# Designing a minibinder against a Pseudonocardia anti-anti-sigma factor

The target is an anti-anti-sigma regulatory factor from Pseudonocardia.

Target sequence: MSGIAVKASSDRPVTSAFDPDGSTHPRLWFIYVAGRLDAGLAVRVLRLLDAQLELIQAGLADKTHVVIDLAATTTIDAGGVATLRHAPFEAARLGVTVWLSGVTGRTDRLPTRSRSMLDRIRMFPDEEAAVLAYTTGTTTADVAGRRAGRGVAT

Starting binder sequence: PSEEFRRIVEDFEEKIRKLGEFAGRVVEQYKDYGGDPDAVQEFVLIMELVPDANPQIKKNFIRQVEELL

Every structure here is predicted, and every binding outcome is computed from those structures rather than measured.

## E10D, D52H and Q56Y

Should we prioritize the binder swaps E10D, D52H and Q56Y?

Result: Yes, predicted binding rises, and this design becomes the parent sequence.

On the binder's second helix, Y56 gives up glutamine's hydrogen bond to the backbone of target D62, but lies against the target loop at L60 as well as A61 and D62. A broad ring plausibly suits this partly nonpolar patch. H52 meets target F18, as aspartate did, while position 10 stays out of contact. Binder L49 also gains target F18, and binder I57 gains target L60. No swap can take sole credit.

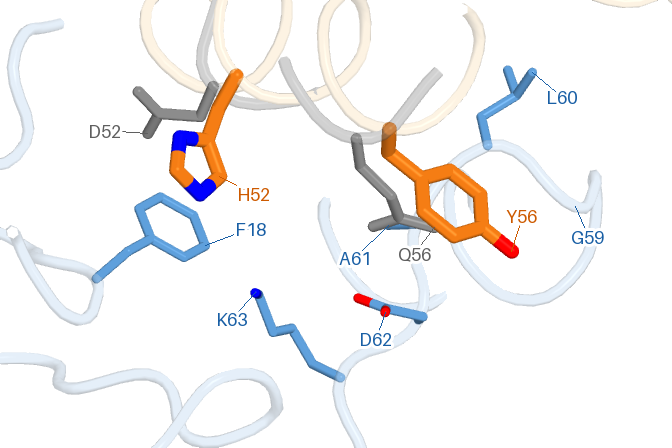
Q56Y and D52H beside target F18 and the G59–K63 loop, with old side chains gray, new ones orange and target residues blue. Dashes in these pictures mark polar contacts in a single prediction; the text follows the consensus of the predictions, so the two can differ.

## K18L, F22V and E48D

Claim: K18L, F22V and E48D together make a better binder. Agree or disagree?

Result: Disagree; the design is predicted to bind far worse.

From the first helix, F22 covers target A51, E54 and L55, whereas the smaller valine reaches only L55. L18 settles against target L60, and D48 loses glutamate's faint touch on target R12. Binder L49 also slips off target L55. Losing the ring is a plausible cause, though it is not tested alone.

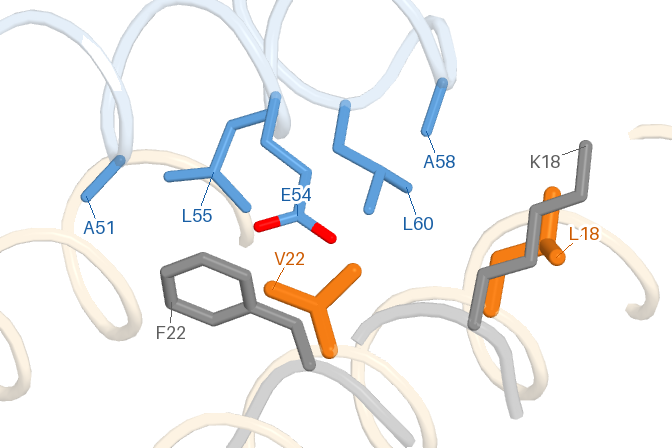
F22V and K18L with target A51, E54, L55, A58 and L60.

## K18L and K58T

What is the likely effect of K18L with K58T?

Result: Likely a gain in binding, so both swaps join the parent sequence.

Leucine 18 only grazes target A58 and L60, as lysine did, and binder position 58 has no steady contact either way. Binder Q41 and E42 even lose contacts with target R44, so the contacts do not explain the gain. It does suggest that K18L was not the problem in the previous design.

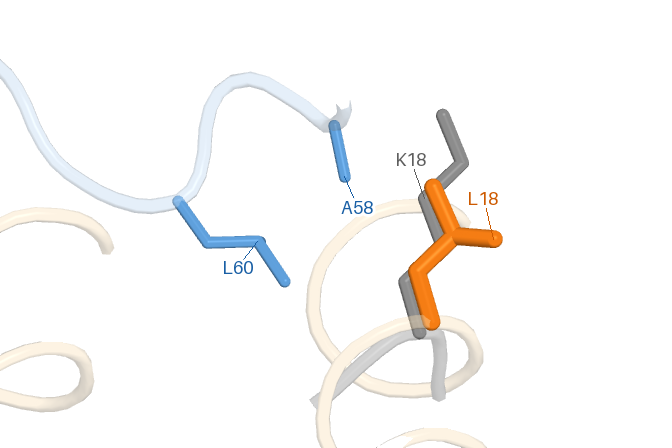
K18L near target A58 and L60.

## E48Q

If we adopted E48Q, would it be worth keeping?

Result: Not especially; predicted binding barely changes, and the parent sequence stays.

Binder E48 only brushes target R12, and neutral glutamine makes no steady contact. The negative charge appears dispensable here.

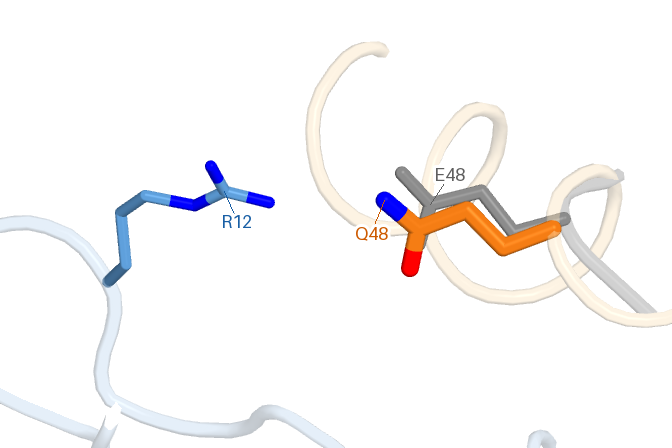
E48Q near target R12.

## L45K and E48Y

True or false: L45K with E48Y would cost the binder some of its binding.

Result: True, and the predicted loss is large.

The variant has no reliable modelled placement, so its contacts are unknown. In the parent sequence, L45 nestles among target V14, T15 and L48, while binder E48 skims target R12. Burying lysine's charge could be costly, but the bulky tyrosine may also contribute.

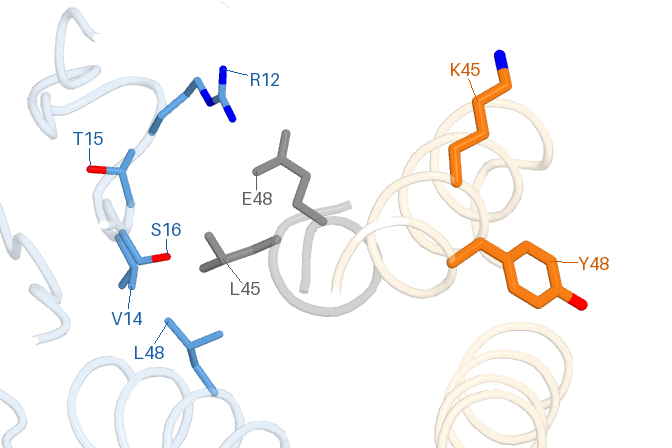
L45K and E48Y laid onto the parent's pose, with target R12, V14, T15, S16 and L48.

## E42S

What is the binding verdict on E42S?

Result: Indifferent; no real change is predicted, and we keep E42.

Serine gives up a salt bridge to target R47 and just reaches target R44. Meanwhile, binder Q41 regains its hydrogen bond to R44. That may compensate, or the salt bridge may simply contribute little.

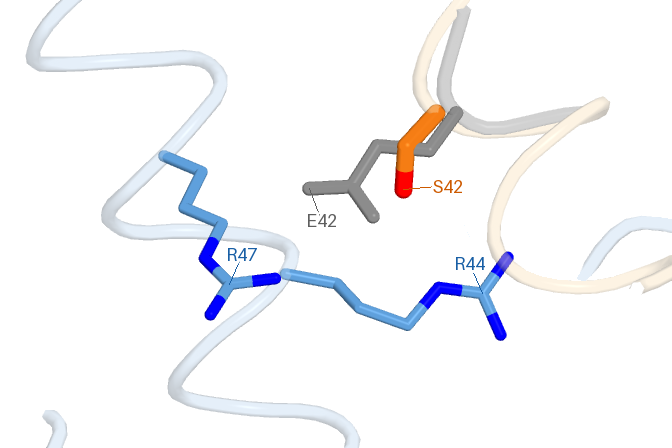
E42S beside target R44 and R47.

## K15D and F22L

Does K15D with F22L deserve priority?

Result: No; predicted binding falls sharply.

D15 retains target L60 but loses G59. L22 touches only target E54, abandoning A51 and L55, and binder L45 and I46 both lose target L48. Both smaller replacements for F22 thus accompany large losses, which suggests that the ring matters, although other swaps are present each time.

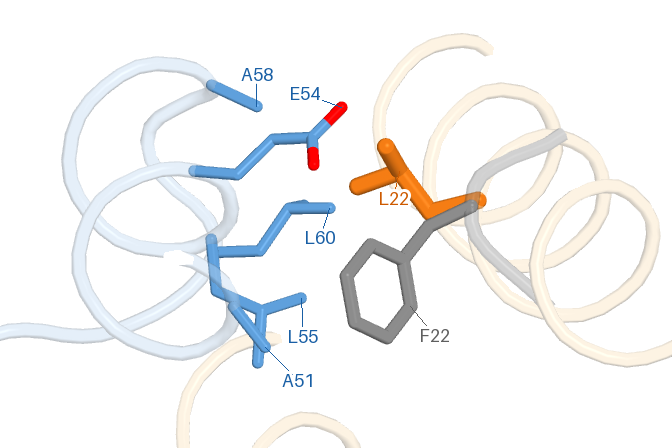
F22L with target A51, E54, L55, A58 and L60.

## I46M, L49W and Y56R

Suppose someone claims that I46M, L49W and Y56R improve on the parent sequence. Do you agree?

Result: Disagree; modelled binding is far weaker.

Binder L49 sits among target F18, W29, L48, A51, Q52 and L55. Tryptophan loses L48 and A51 and extends toward target I56, A61 and K63, perhaps because it is too large to sit as leucine does. M46 adds target R47, while R56 trades contact with target L60 for a hydrogen bond to the G59 backbone. New contacts need not mean a better fit, and any of these swaps could be responsible.

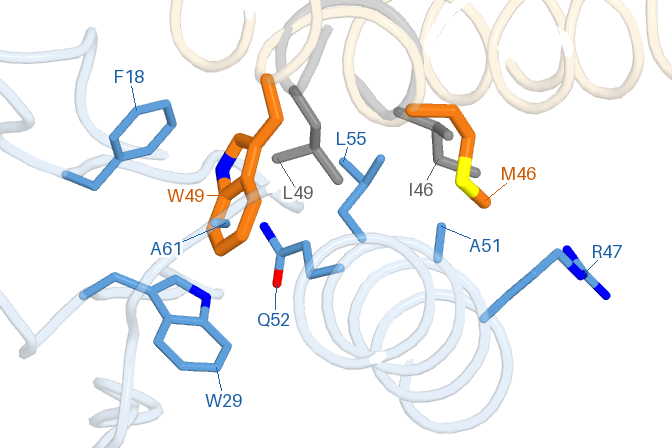
L49W and I46M with target F18, W29, R47, A51, Q52, L55 and A61.

## K15L, Q41M and L45F

What should we expect from K15L, Q41M and L45F?

Result: A large predicted loss in binding.

No dependable pose emerges. In the parent sequence, K15 lies against target G59 and L60, and Q41 touches target R12 and hydrogen-bonds to the D11 backbone. Methionine cannot supply that bond, and phenylalanine may crowd the space L45 occupies beside target V14, T15 and L48. These explanations remain untested.

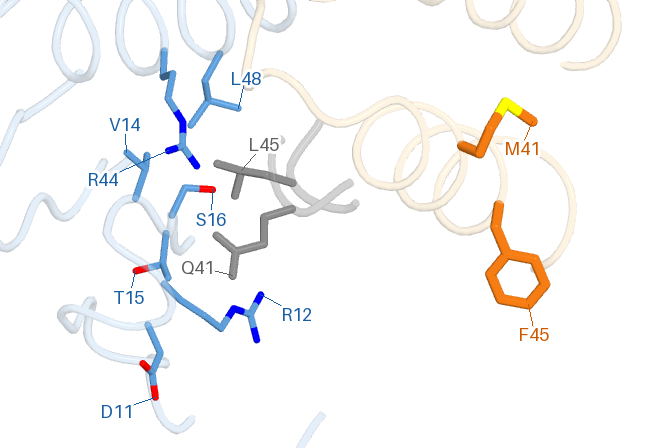
L45F and Q41M laid onto the parent's pose, with target D11, R12, V14, T15, S16, R44 and L48.

## P51A

Would P51A be worth keeping?

Result: Yes, predicted binding improves, and the swap enters the parent sequence.

Neither residue at binder position 51 steadily touches the target. Proline, however, lacks a backbone NH and disrupts helices, so alanine may let the second helix sit better. Along that helix, Q41 gains a hydrogen bond and E42 a salt bridge, both to target R44, although binder I46 loses target L48 and binder K15 loses target G59.

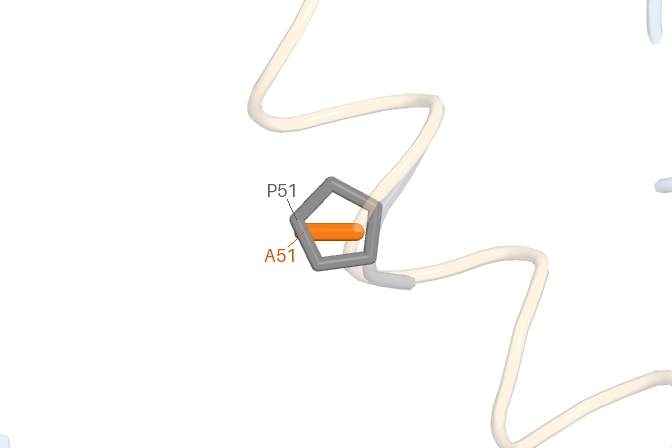
P51A, with no target residue close enough to be drawn.

## L45Q

True or false: L45Q sacrifices binding.

Result: False; predicted binding is about the same, and the parent sequence stands.

Glutamine loses target V14, keeps T15 and L48, and hydrogen-bonds to the S16 backbone. Binder Q41 loses its bond to target R44. Position 45 apparently accepts a neutral polar side chain, perhaps because it finds a backbone partner.

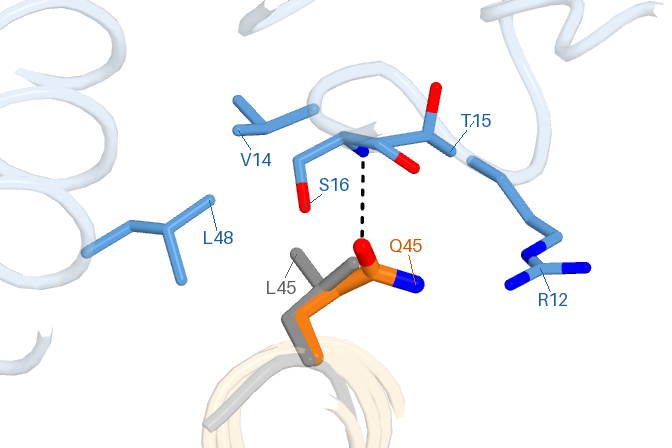
L45Q with target R12, V14, T15, S16 and L48.

## L18Y and D38I

How should we judge L18Y with D38I?

Result: Unfavorable; much weaker binding is predicted.

Y18 loses leucine's light contact with target A58 and L60. I38 still rests against target R44 but cannot form aspartate's salt bridge. Binder E42 also loses its close packing against R44, and binder L49 loses target L55. The missing charge is a reasonable suspect, though tyrosine may share the blame.

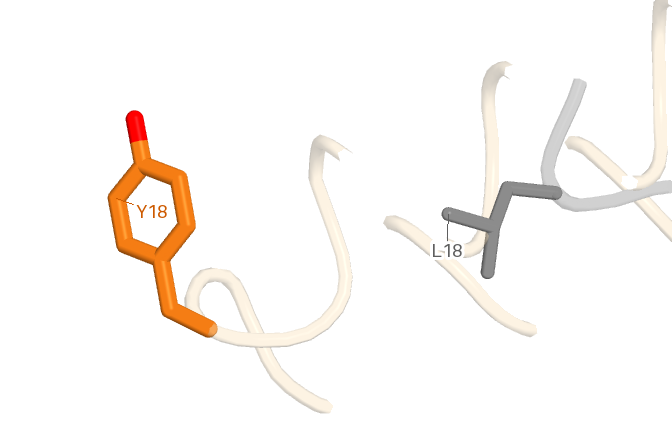
L18Y, with the old binder laid onto the new pose and no target residue close enough to be drawn.

## H52N

Should H52N move up our list?

Result: There is no particular reason; predicted binding is essentially unchanged, so H52 stays.

In the current parent sequence, H52 touches target F18 and hydrogen-bonds to target K63. Asparagine keeps only the F18 contact, suggesting that the bond adds little.

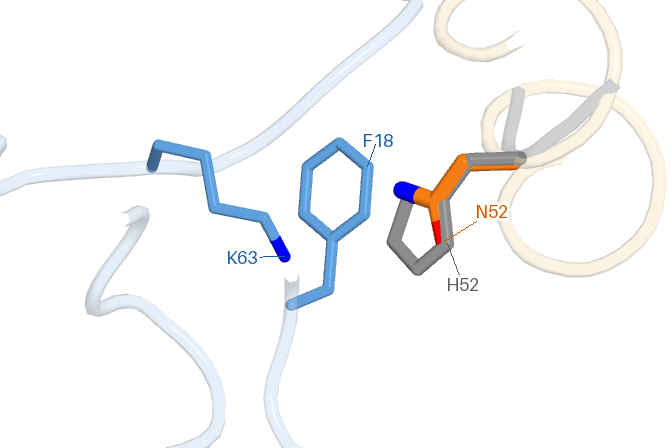
H52N beside target F18 and K63.

## K15S

Claim: K15S makes a better binder. Agree or disagree?

Result: Disagree; the prediction is about equal, and we retain K15.

Lysine rests on target L60, which the short serine hardly reaches. Neither length nor positive charge seems essential at this position.

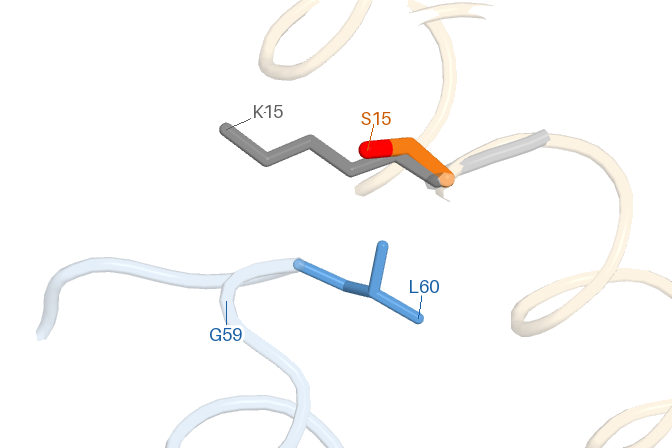
K15S near target G59 and L60.

## Q41H and I57F

What is the likely effect of Q41H with I57F?

Result: Likely a loss in binding.

H41 preserves the contacts with the target's D11 backbone and R12, but drops the hydrogen bond to R44. Binder E42 also loses its packing against R44. F57 meets target L60, as isoleucine did. A looser hold on R44 may matter, but L45Q loses the same hydrogen bond without a predicted penalty, so that bond alone is an unlikely explanation.

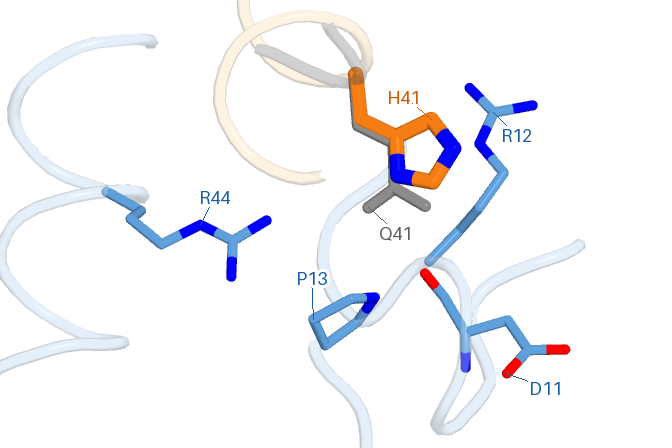
Q41H with target D11, R12, P13 and R44.

## K15L and E42R

Would K15L with E42R be worth adopting?

Result: No, predicted binding declines steeply.

The model cannot place this variant with confidence. In the parent sequence, K15 touches target L60, and E42 forms salt bridges with target R44 and R47. Arginine would face those like charges, and repulsion could explain why it fares worse than serine. Yet K15L also appears in an earlier design without a reliable pose, so it remains a suspect.

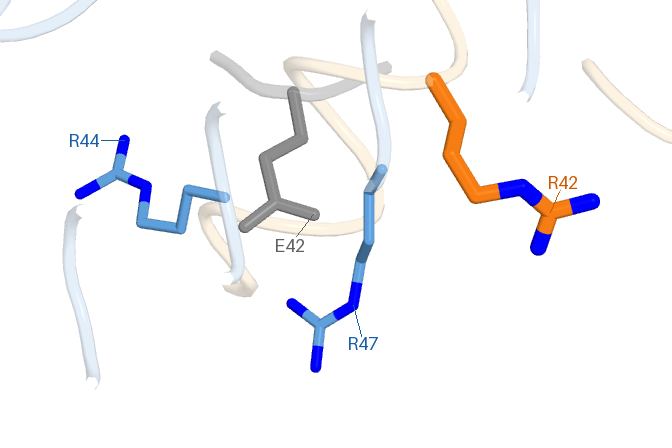
E42R laid onto the parent's pose, with target R44 and R47.

## What this target wants from a binder

The best design carries E10D, K18L, P51A, D52H, Q56Y and K58T. It is predicted to bind far better than the start, with a confidently modelled interface.

Final binder sequence: PSEEFRRIVDDFEEKIRLLGEFAGRVVEQYKDYGGDPDAVQEFVLIMELVAHANPYITKNFIRQVEELL

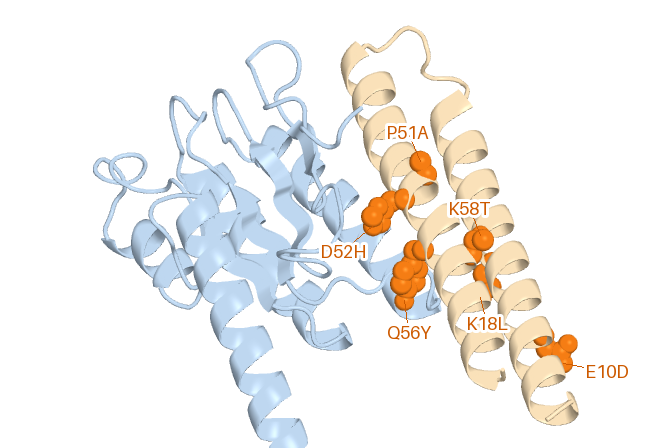
The final complex, with target pale blue, binder pale orange and side chains that differ from the start as orange spheres.

The predictions favor a nonpolar center, with binder F22 across target A51, E54 and L55, and binder L49 reaching target F18, W29 and the helix from L48 to L55. Binder L45 and I46 sit alongside, and position 45 also tolerates glutamine. Binder K15, L19, Y56 and I57 gather around target L60.

Around this center, the favored design offers acidic D38 and E42 to target R44, with E42 also reaching R47. Binder Q41 hydrogen-bonds to the target's D11 backbone and R44, and binder R25 pairs with target E54. The predictions also prefer alanine to proline at binder position 51, and accept serine at 15 or 42, glutamine at 48 and asparagine at 52.

They argue against shrinking F22, enlarging L49, putting lysine or phenylalanine at 45, removing the charge at 38 or reversing it at 42. Each of these warnings comes from combined swaps, so it remains an inference.